Scientist: The target is a gamma-butyrobetaine hydroxylase-like N-terminal domain-containing protein from Gammaproteobacteria.

Target sequence: MNAPQAIRNLRGPGQLLLQWEDGEHSLSHTRLRGACPCSQCRAARLSGGISLVRDDVRVVQIESQGYGVQLVFSDGHERGIYPWAYLRDLVSK

Starting minibinder: QNRIVTAREAREFLDMHMAAMQPSEPAERIKRGMEAAKREAVALGSVTVGELMAILRRRMKAAAKSKREKEHVDDYVLLLRDQLLKFLASR

A model of the two together, with the target as the first chain:
């Protein structure tokens, strides 16, 4: 799993664009928020069954970690680090 | 967790993940832990998925700089386990 060649954050439409060798892919900000891999969000999904993510949530900051990116969301959530392989899995679904 | 991971499989999986990382101080610490985990797993010859995850958690936490980084290691190991299972199934 390699890092994307480019990442673009489109706040207006709420899309994250990821460029790999095979082309450009998009993930909505709401999907990214609902799929946050941090232990808090994982526990909430396991306990609640249905995750309600506001459709107006936006990624307001992206911090590279080298092995993935930390996404900071407009709802204040910033704990999630998304490794490259996880992002690749998300675009494939 | 009972699936067997050979030394070749562990080496290939971890080398692939390390090669995908971009340079950064956090990535170098993760790599250091993964290299140590790779050496330990290869020395054992074969391990279960659960054993490899335990080795990864321990070695990556040992390389971590802070309590916050150690917490991220726990989250990351769970994702690596999912990735490892997919890797093994594709063979």
């Amino acid at each position: 799993m390699n890092a994307p060649q480019a990442i673009r954050n489109l706040r207006g439409p709420g899309q994250l664009l990821l460029q790999w060798e095979d082309g450009e892919h998009s993930l909505s900000h709401t999907r990214l928020r609902g799929a946050c891999p941090c232990s808090q969000c994982r526990a909430a999904r396991l306990s609640g069954g249905i995750s309600l993510v506001r459709d107006d949530v936006r990624v307001v900051q992206i911090e590279s970690q080298g092995y993935g990116v930390q996404l900071v969301f407009s709802d204040g959530h910033e704990r999630g680090i998304y490794p490259w392989a996880y992002l690749r899995d998300l675009v494939s679904k | 967790q009972n699936r067997i991971v050979t030394a070749r499989e562990a080496r290939e999986f971890l080398d692939m993940h390390m090669a995908a990382m971009q340079p950064s101080e956090p990535a170098e610490r993760i790599k250091r832990g993964m290299e140590a985990a790779k050496r330990e797993a290869v020395a054992l010859g074969s391990v279960t998925v659960g054993e490899l995850m335990a080795i990864l958690r321990r070695r990556m936490k040992a390389a971590a700089k802070s309590k916050r980084e150690k917490e991220h290691v726990d989250d990351y190991v769970l994702l690596l386990r999912d990735q490892l299972l997919k890797f093994l199934a594709s063979r």

All structures and binding effects here are computed, and none has been checked by experiment. What happens in the first step, with A20S and L79V?

Colleague: The modelled interface improves greatly, and this becomes the incumbent. In binder helix 1, Ala20 grazes several target residues, whereas Ser20 settles against Met1. In helix 4, Val79 keeps leucine's contacts with target Pro37, Pro83 and Tyr86. A shorter hydrophobic side chain may fit that nonpolar patch better, but either substitution could account for the gain.

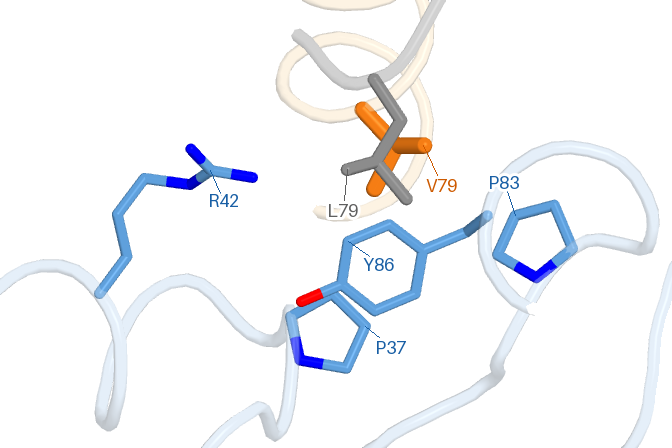
L79V beside target Pro37, Pro83 and Tyr86, with the old side chain gray, the new one orange and target residues blue. Dashes in these pictures mark polar contacts in a single prediction; the text goes by what most predictions agree on, which may be fewer bonds.

Scientist: What do Q22I and I30F do to that design?

Colleague: They are predicted to be strongly deleterious. The incumbent's loop residue Gln22 rests against target Ala3 and Gly66, sharing a backbone hydrogen bond with the latter, while Ile30 in helix 2 meets target Tyr67. The variant has no reliable bound model. Branching near the backbone might strain the loop, or phenylalanine might crowd Tyr67.

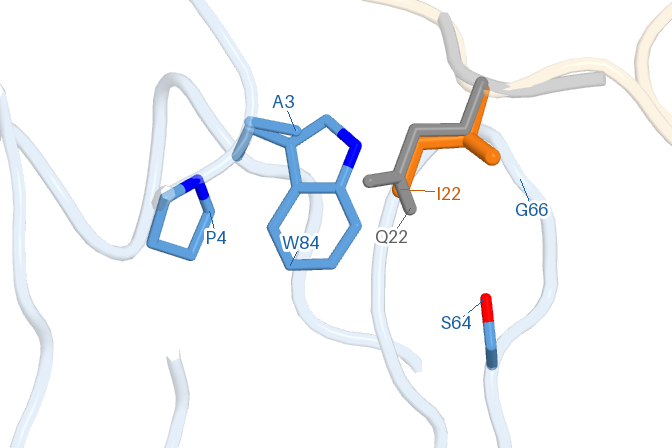
Q22I with target Ala3, Gly66 and Trp84.

Scientist: How about S24N with R81K?

Colleague: That pair is computed to be unfavorable. Ser24 in the binder's loop hydrogen bonds to the backbone of target Gln65, but asparagine only brushes that stretch. In helix 4, Lys81 no longer sits steadily near the like-charged target Arg42, as Arg81 does. The lost hydrogen bond may outweigh any relief from repulsion.

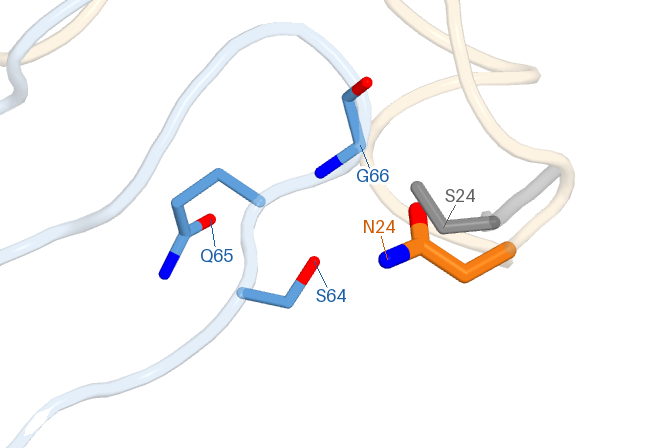
S24N alongside target Ser64, Gln65 and Gly66.

Scientist: And H72F with L78Y, both in helix 4?

Colleague: The modelled interface deteriorates sharply. Phe72 retains histidine's packing against target Ile81 and adds target Arg79. Tyr78 keeps leucine's contact with target Arg42 but loses Ser39, and binder Asp82 loses its salt bridge to Arg42. The bulky rings may disturb this polar region more than their packing repays.

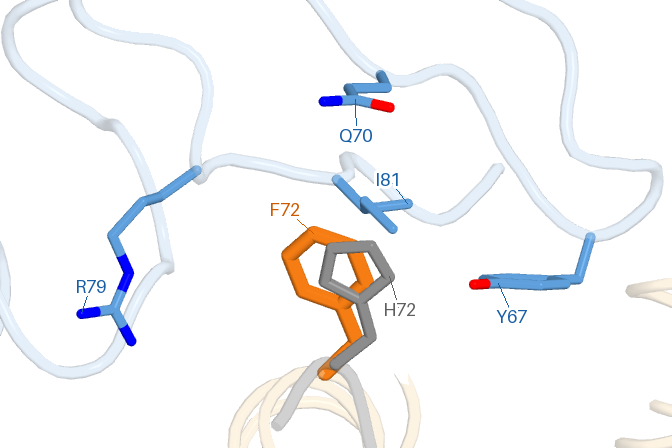
H72F among target Tyr67, Gln70, Arg79 and Ile81.

Scientist: What comes of Q22L and E71N?

Colleague: They are computed to be highly unfavorable, though the contacts don't explain why. Leu22 preserves glutamine's packing and backbone hydrogen bond, and binder Ser20 even gains a hydrogen bond to the backbone of target Met1. In helix 4, Asn71 gives up only glutamate's faint contact with target Arg79.

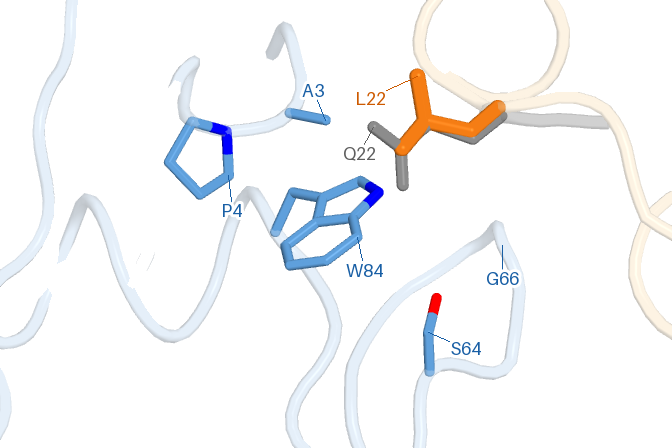
Q22L near target Ala3, Gly66 and Trp84.

Scientist: Suppose the substitutions are H17W and Q83R.

Colleague: The predicted effect is severely deleterious. In the incumbent, His17 in helix 1 lies against target Met1, while Gln83 in helix 4 touches target Ala85 and hydrogen bonds to Asp89. Arginine could in principle pair with that aspartate, but the variant cannot be placed with confidence. Either larger side chain might be hard to accommodate.

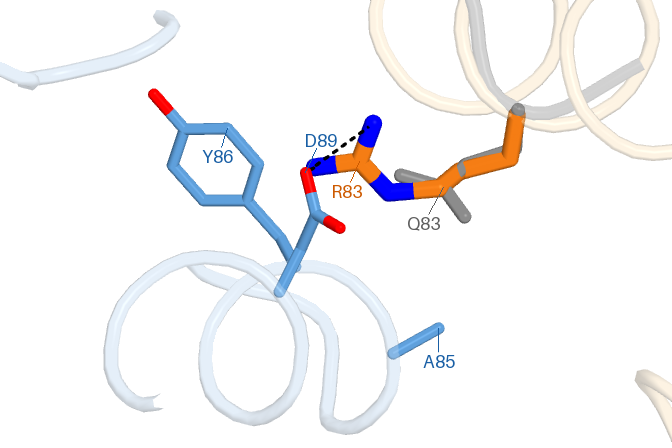
Q83R facing target Ala85, Tyr86 and Asp89.

Scientist: How does helix 4 take D75Q and V79Q?

Colleague: The modelled interface deteriorates markedly. Binder Asp75 hydrogen bonds to the backbone and side chain of target Ser39 and forms a salt bridge with target Arg79. Gln75 trades these for hydrogen bonds to the target backbone at Arg79 and Ile81. Gln79 loses valine's contact with target Pro37 and brings a polar amide to a nonpolar patch. Elsewhere, binder Arg68 and Glu71 gain polar contacts, while packing on target Met1 and Ser39 diminishes. The new bonds apparently cannot make up for the losses.

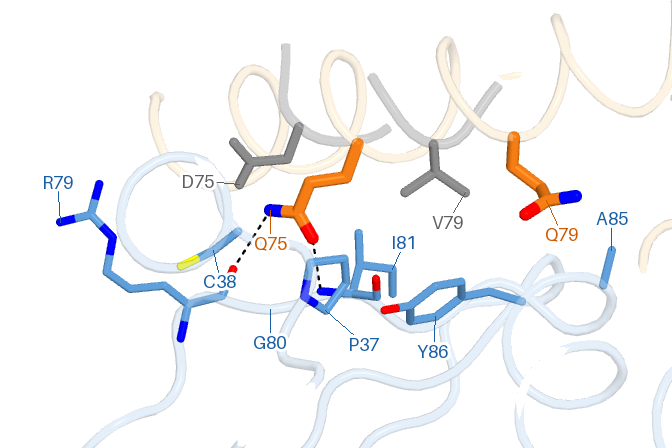
D75Q and V79Q with target Pro37, Cys38, Arg79, Ile81 and Tyr86.

Scientist: What about M21N together with D75S?

Colleague: This step is computed to be very unfavorable, and it yields no dependable pose. The incumbent's loop residue Met21 leans on target Tyr67, a contact that the shorter, polar asparagine would probably weaken. Serine lacks the charge that lets binder Asp75 pair with target Arg79. Either loss could matter.

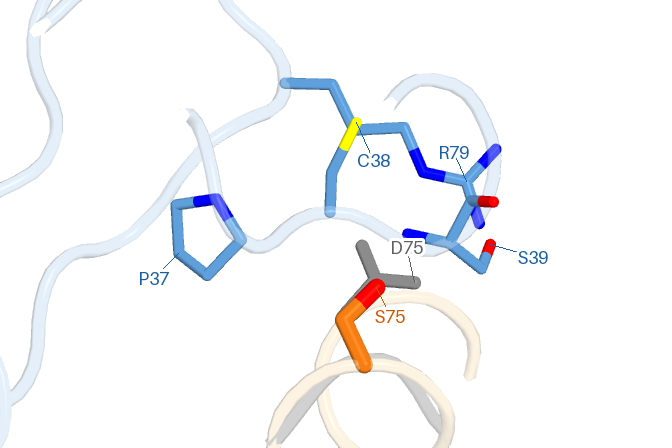
D75S laid onto the earlier design's pose, near target Cys38, Ser39 and Arg79.

Scientist: Where do E71Y and L78E lead?

Colleague: They are predicted to be beneficial, and they join A20S and L79V in the incumbent. Glu78 still lies against target Arg42, as leucine does, and adds a salt bridge to it. Binder Arg81 is no longer close to that like charge, although binder Val79 loses contact with target Pro37. Tyr71, like the glutamate it replaces, only skims target Arg79. The new charge pair is the likeliest explanation, but the step doesn't isolate it.

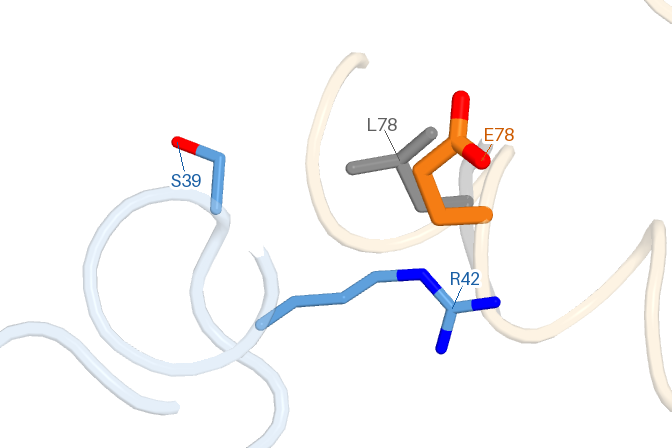
L78E beside target Ser39 and Arg42.

Scientist: From there, what do M21F and Q83K give?

Colleague: A large deterioration of the modelled interface, with no trustworthy placement of the binder. At stake are Met21's packing against target Tyr67 and Gln83's contacts with target Ala85 and Asp89. A rigid ring may fit less readily than flexible methionine, and a nearby acid does not guarantee that lysine will suit the site.

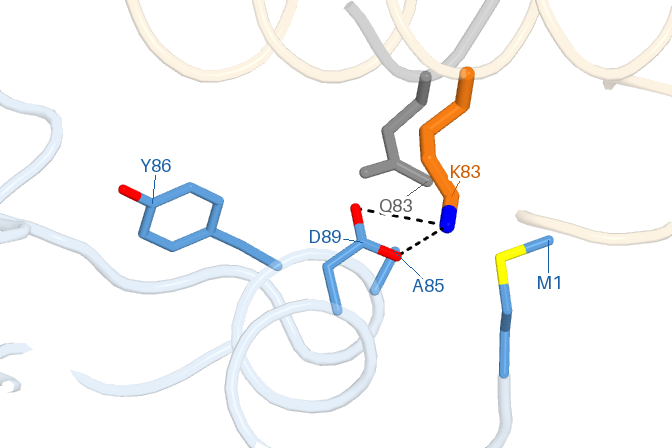
Q83K with target Ala85, Tyr86 and Asp89.

Scientist: How do H72W and K86R fare?

Colleague: They are computed to be strongly unfavorable. Trp72 keeps histidine's contact with target Ile81, reaches Gln70 and hydrogen bonds to the backbone of Arg79. Farther along helix 4, Arg86 preserves lysine's salt bridge to target Asp89 without its closeness to target Lys93. Binder Asp75 does lose its packing on target Ser39, but the contacts hardly explain so large a drop.

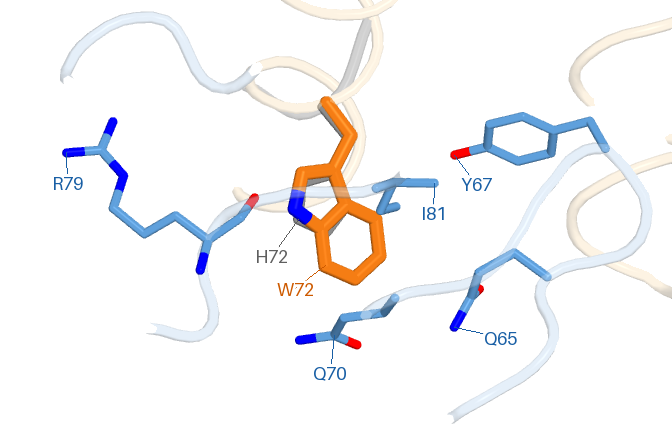
H72W among target Gln70, Arg79 and Ile81.

Scientist: And if H72W comes with Y71L?

Colleague: That is also predicted to be highly deleterious, and the bound arrangement is uncertain. The incumbent's Tyr71 makes only glancing contact with target Arg79, while His72 sits against target Ile81. Tryptophan's bulk is a plausible cause, though leucine may contribute.

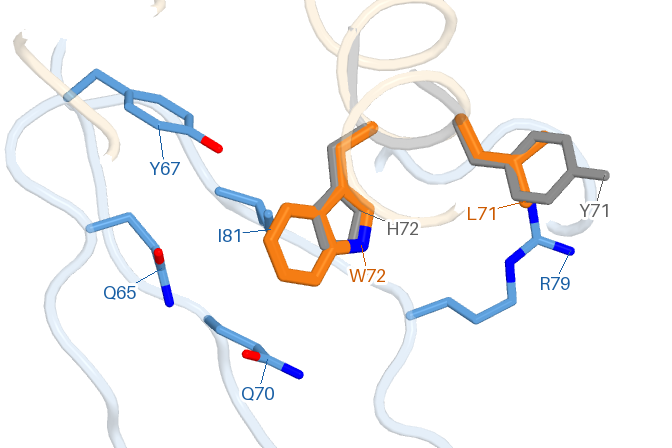
H72W and Y71L near target Gln70, Arg79 and Ile81.

Scientist: What is the result for P26W with Y71L?

Colleague: The modelled interface deteriorates badly, leaving no credible pose. Pro26 in binder helix 2 scarcely meets target Gln65, and binder Tyr71 is similarly peripheral, so lost contacts explain little. Proline restricts the backbone and might help shape the start of its helix.

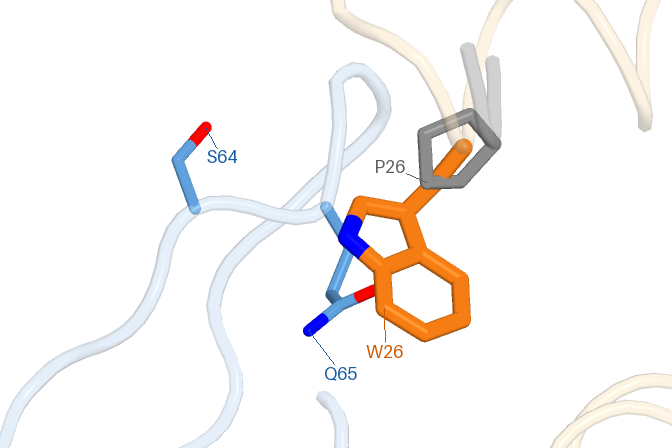
P26W next to target Ser64 and Gln65.

Scientist: What happens with R11E and K65R?

Colleague: The pair is computed to be unfavorable. Neither binder position, 11 in helix 1 or 65 in a loop, makes lasting contact with the target before or after. The contacts offer no explanation, although the charge reversal could alter the binder's own electrostatics.

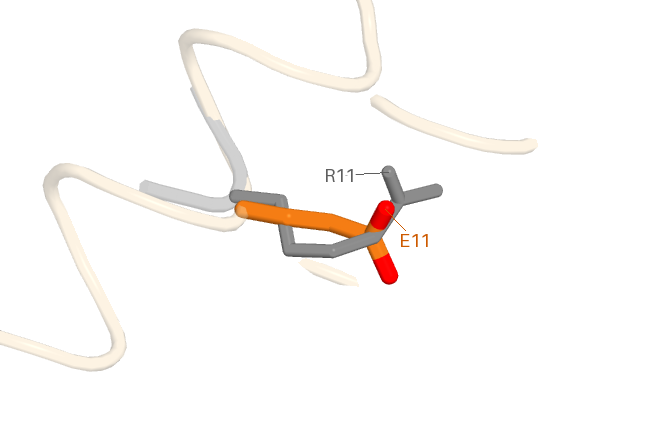
R11E, with no target residue close enough to be drawn.

Scientist: How about combining P26W and H72W?

Colleague: The combination is predicted to be severely deleterious. Large rings replace binder Pro26, at the edge of target Gln65, and His72, against target Ile81, and no reliable complex emerges. Each substitution also fares poorly with other partners, but neither has appeared alone.

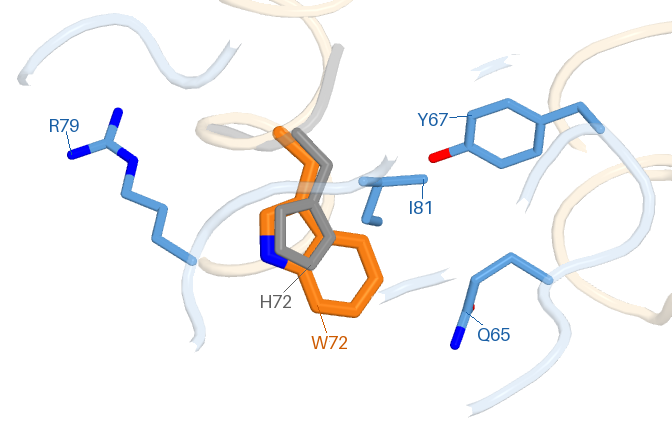
H72W laid onto the earlier design's pose, with target Tyr67, Arg79 and Ile81.

Scientist: What do D75K and V79A do?

Colleague: They are computed to be very unfavorable, and the binder's placement is unresolved. Lysine would put a positive charge where Asp75 engages target Ser39 and the positive Arg79. Alanine would offer less surface than valine to target Pro83 and Tyr86. Repulsion and poorer packing are both plausible.

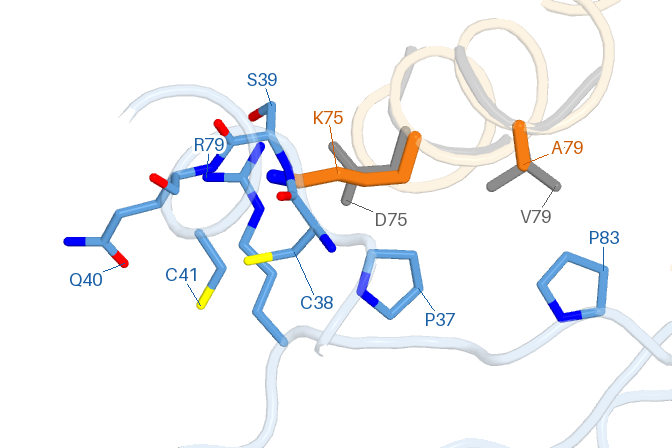
D75K and V79A laid onto the earlier design's pose, near target Ser39, Arg79 and Pro83.

Scientist: And S20Y with D75E?

Colleague: The modelled interface deteriorates substantially. Tyr20 keeps serine's contact with target Met1 and reaches target Ala85, which binder Gln83 stops touching. Glu75 retains aspartate's hydrogen bonds and salt bridge but no longer packs against target Ser39. Binder Arg68 and His72 gain hydrogen bonds to target Gln70, and Tyr71 settles against target Arg79. With so much kept or gained, the cause is unclear, though the longer side chains may compromise a close fit.

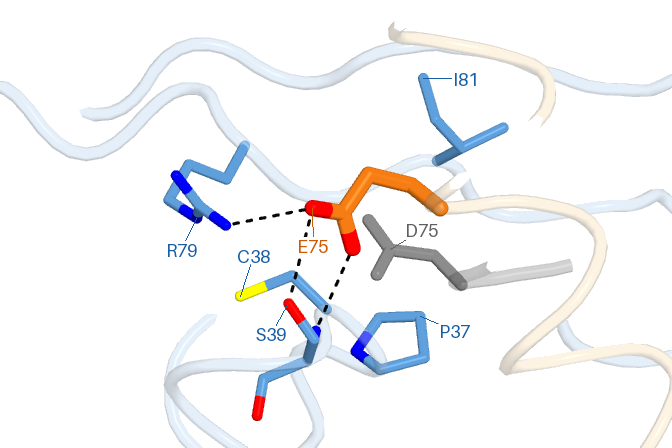
D75E beside target Cys38, Ser39 and Arg79.

Scientist: What follows from D75R and K86A?

Colleague: A strongly deleterious effect is predicted, with no convincing bound structure. Both substitutions remove a partner from one of the incumbent's salt bridges: Asp75 with target Arg79, and Lys86 with target Asp89. Arg75 could also repel the target's arginine.

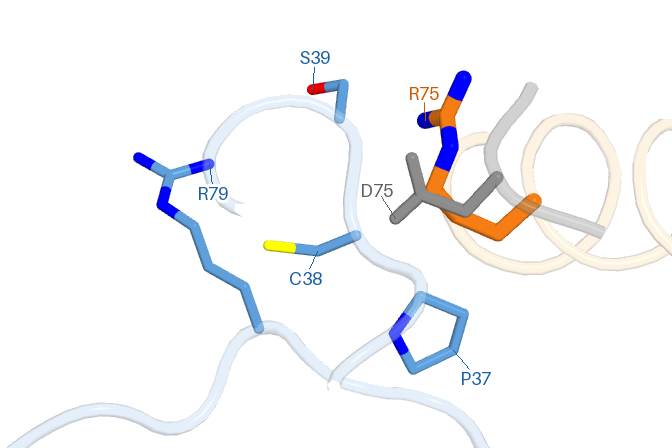
D75R with target Pro37, Cys38, Ser39 and Arg79.

Scientist: How do H17M and H72F turn out?

Colleague: They are computed to be highly unfavorable. In this incumbent, His17 only brushes target Ala85, while His72 rests on target Ile81. The variant's pose is too uncertain to read, but the outcome fits the idea that position 72 poorly tolerates a larger, more hydrophobic ring.

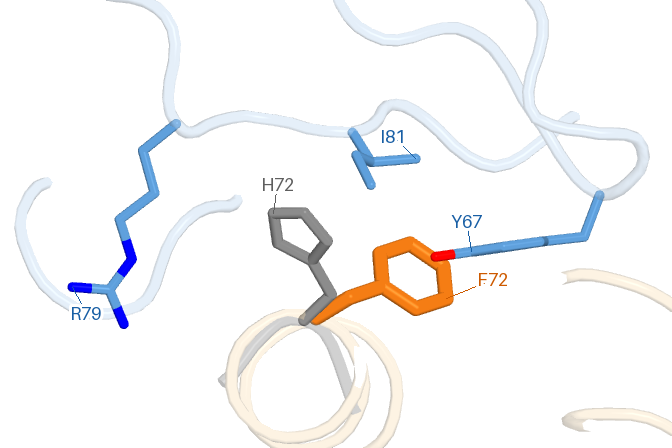
H72F laid onto the earlier design's pose, near target Tyr67, Arg79 and Ile81.

Scientist: Which design is best overall?

Colleague: The incumbent carrying A20S, E71Y, L78E and L79V. Its interface is confidently modelled and is predicted to be far better than the starting one.

Final sequence: QNRIVTAREAREFLDMHMASMQPSEPAERIKRGMEAAKREAVALGSVTVGELMAILRRRMKAAAKSKREKYHVDDYVEVLRDQLLKFLASR

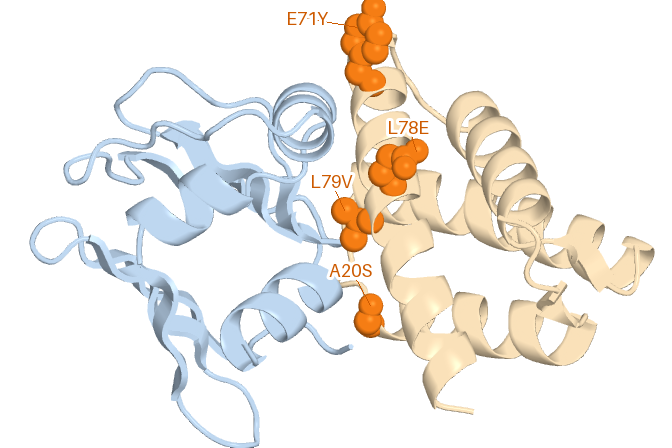
The final complex, with the target pale blue, the binder pale orange and the side chains changed by A20S, E71Y, L78E and L79V as orange spheres.

Scientist: So what does this target want from a binder?

Colleague: The predictions favor a helix 4 that complements the target's charges. That means aspartate at 75 for target Ser39 and Arg79, acids at 78 and 82 for target Arg42, and Gln83 and Lys86 for target Asp89. Among these polar contacts, binder His72 covers target Ile81, Tyr76 meets target Tyr67 and Pro83, and a compact hydrophobic Val79 fits against target Pro83 and Tyr86.

Outside that helix, they favor a small Ser20 by target Met1, hydrophobic Met21 and Ile30 against target Tyr67, and a small Ala27 against target Gly66. The binder's Gln22 and Ser24 hydrogen bond to the target backbone at Gly66 and Gln65.

They argue against replacing Asp75, even with glutamate, and against larger rings at 72, tryptophan at 26, aliphatic residues at 22 or positive charges at 83. Because the substitutions all come in pairs, these single-position preferences remain inferences. Several bulkier variants gain contacts yet fare much worse, so the predictions appear to favor matching charge and size over simply adding contacts.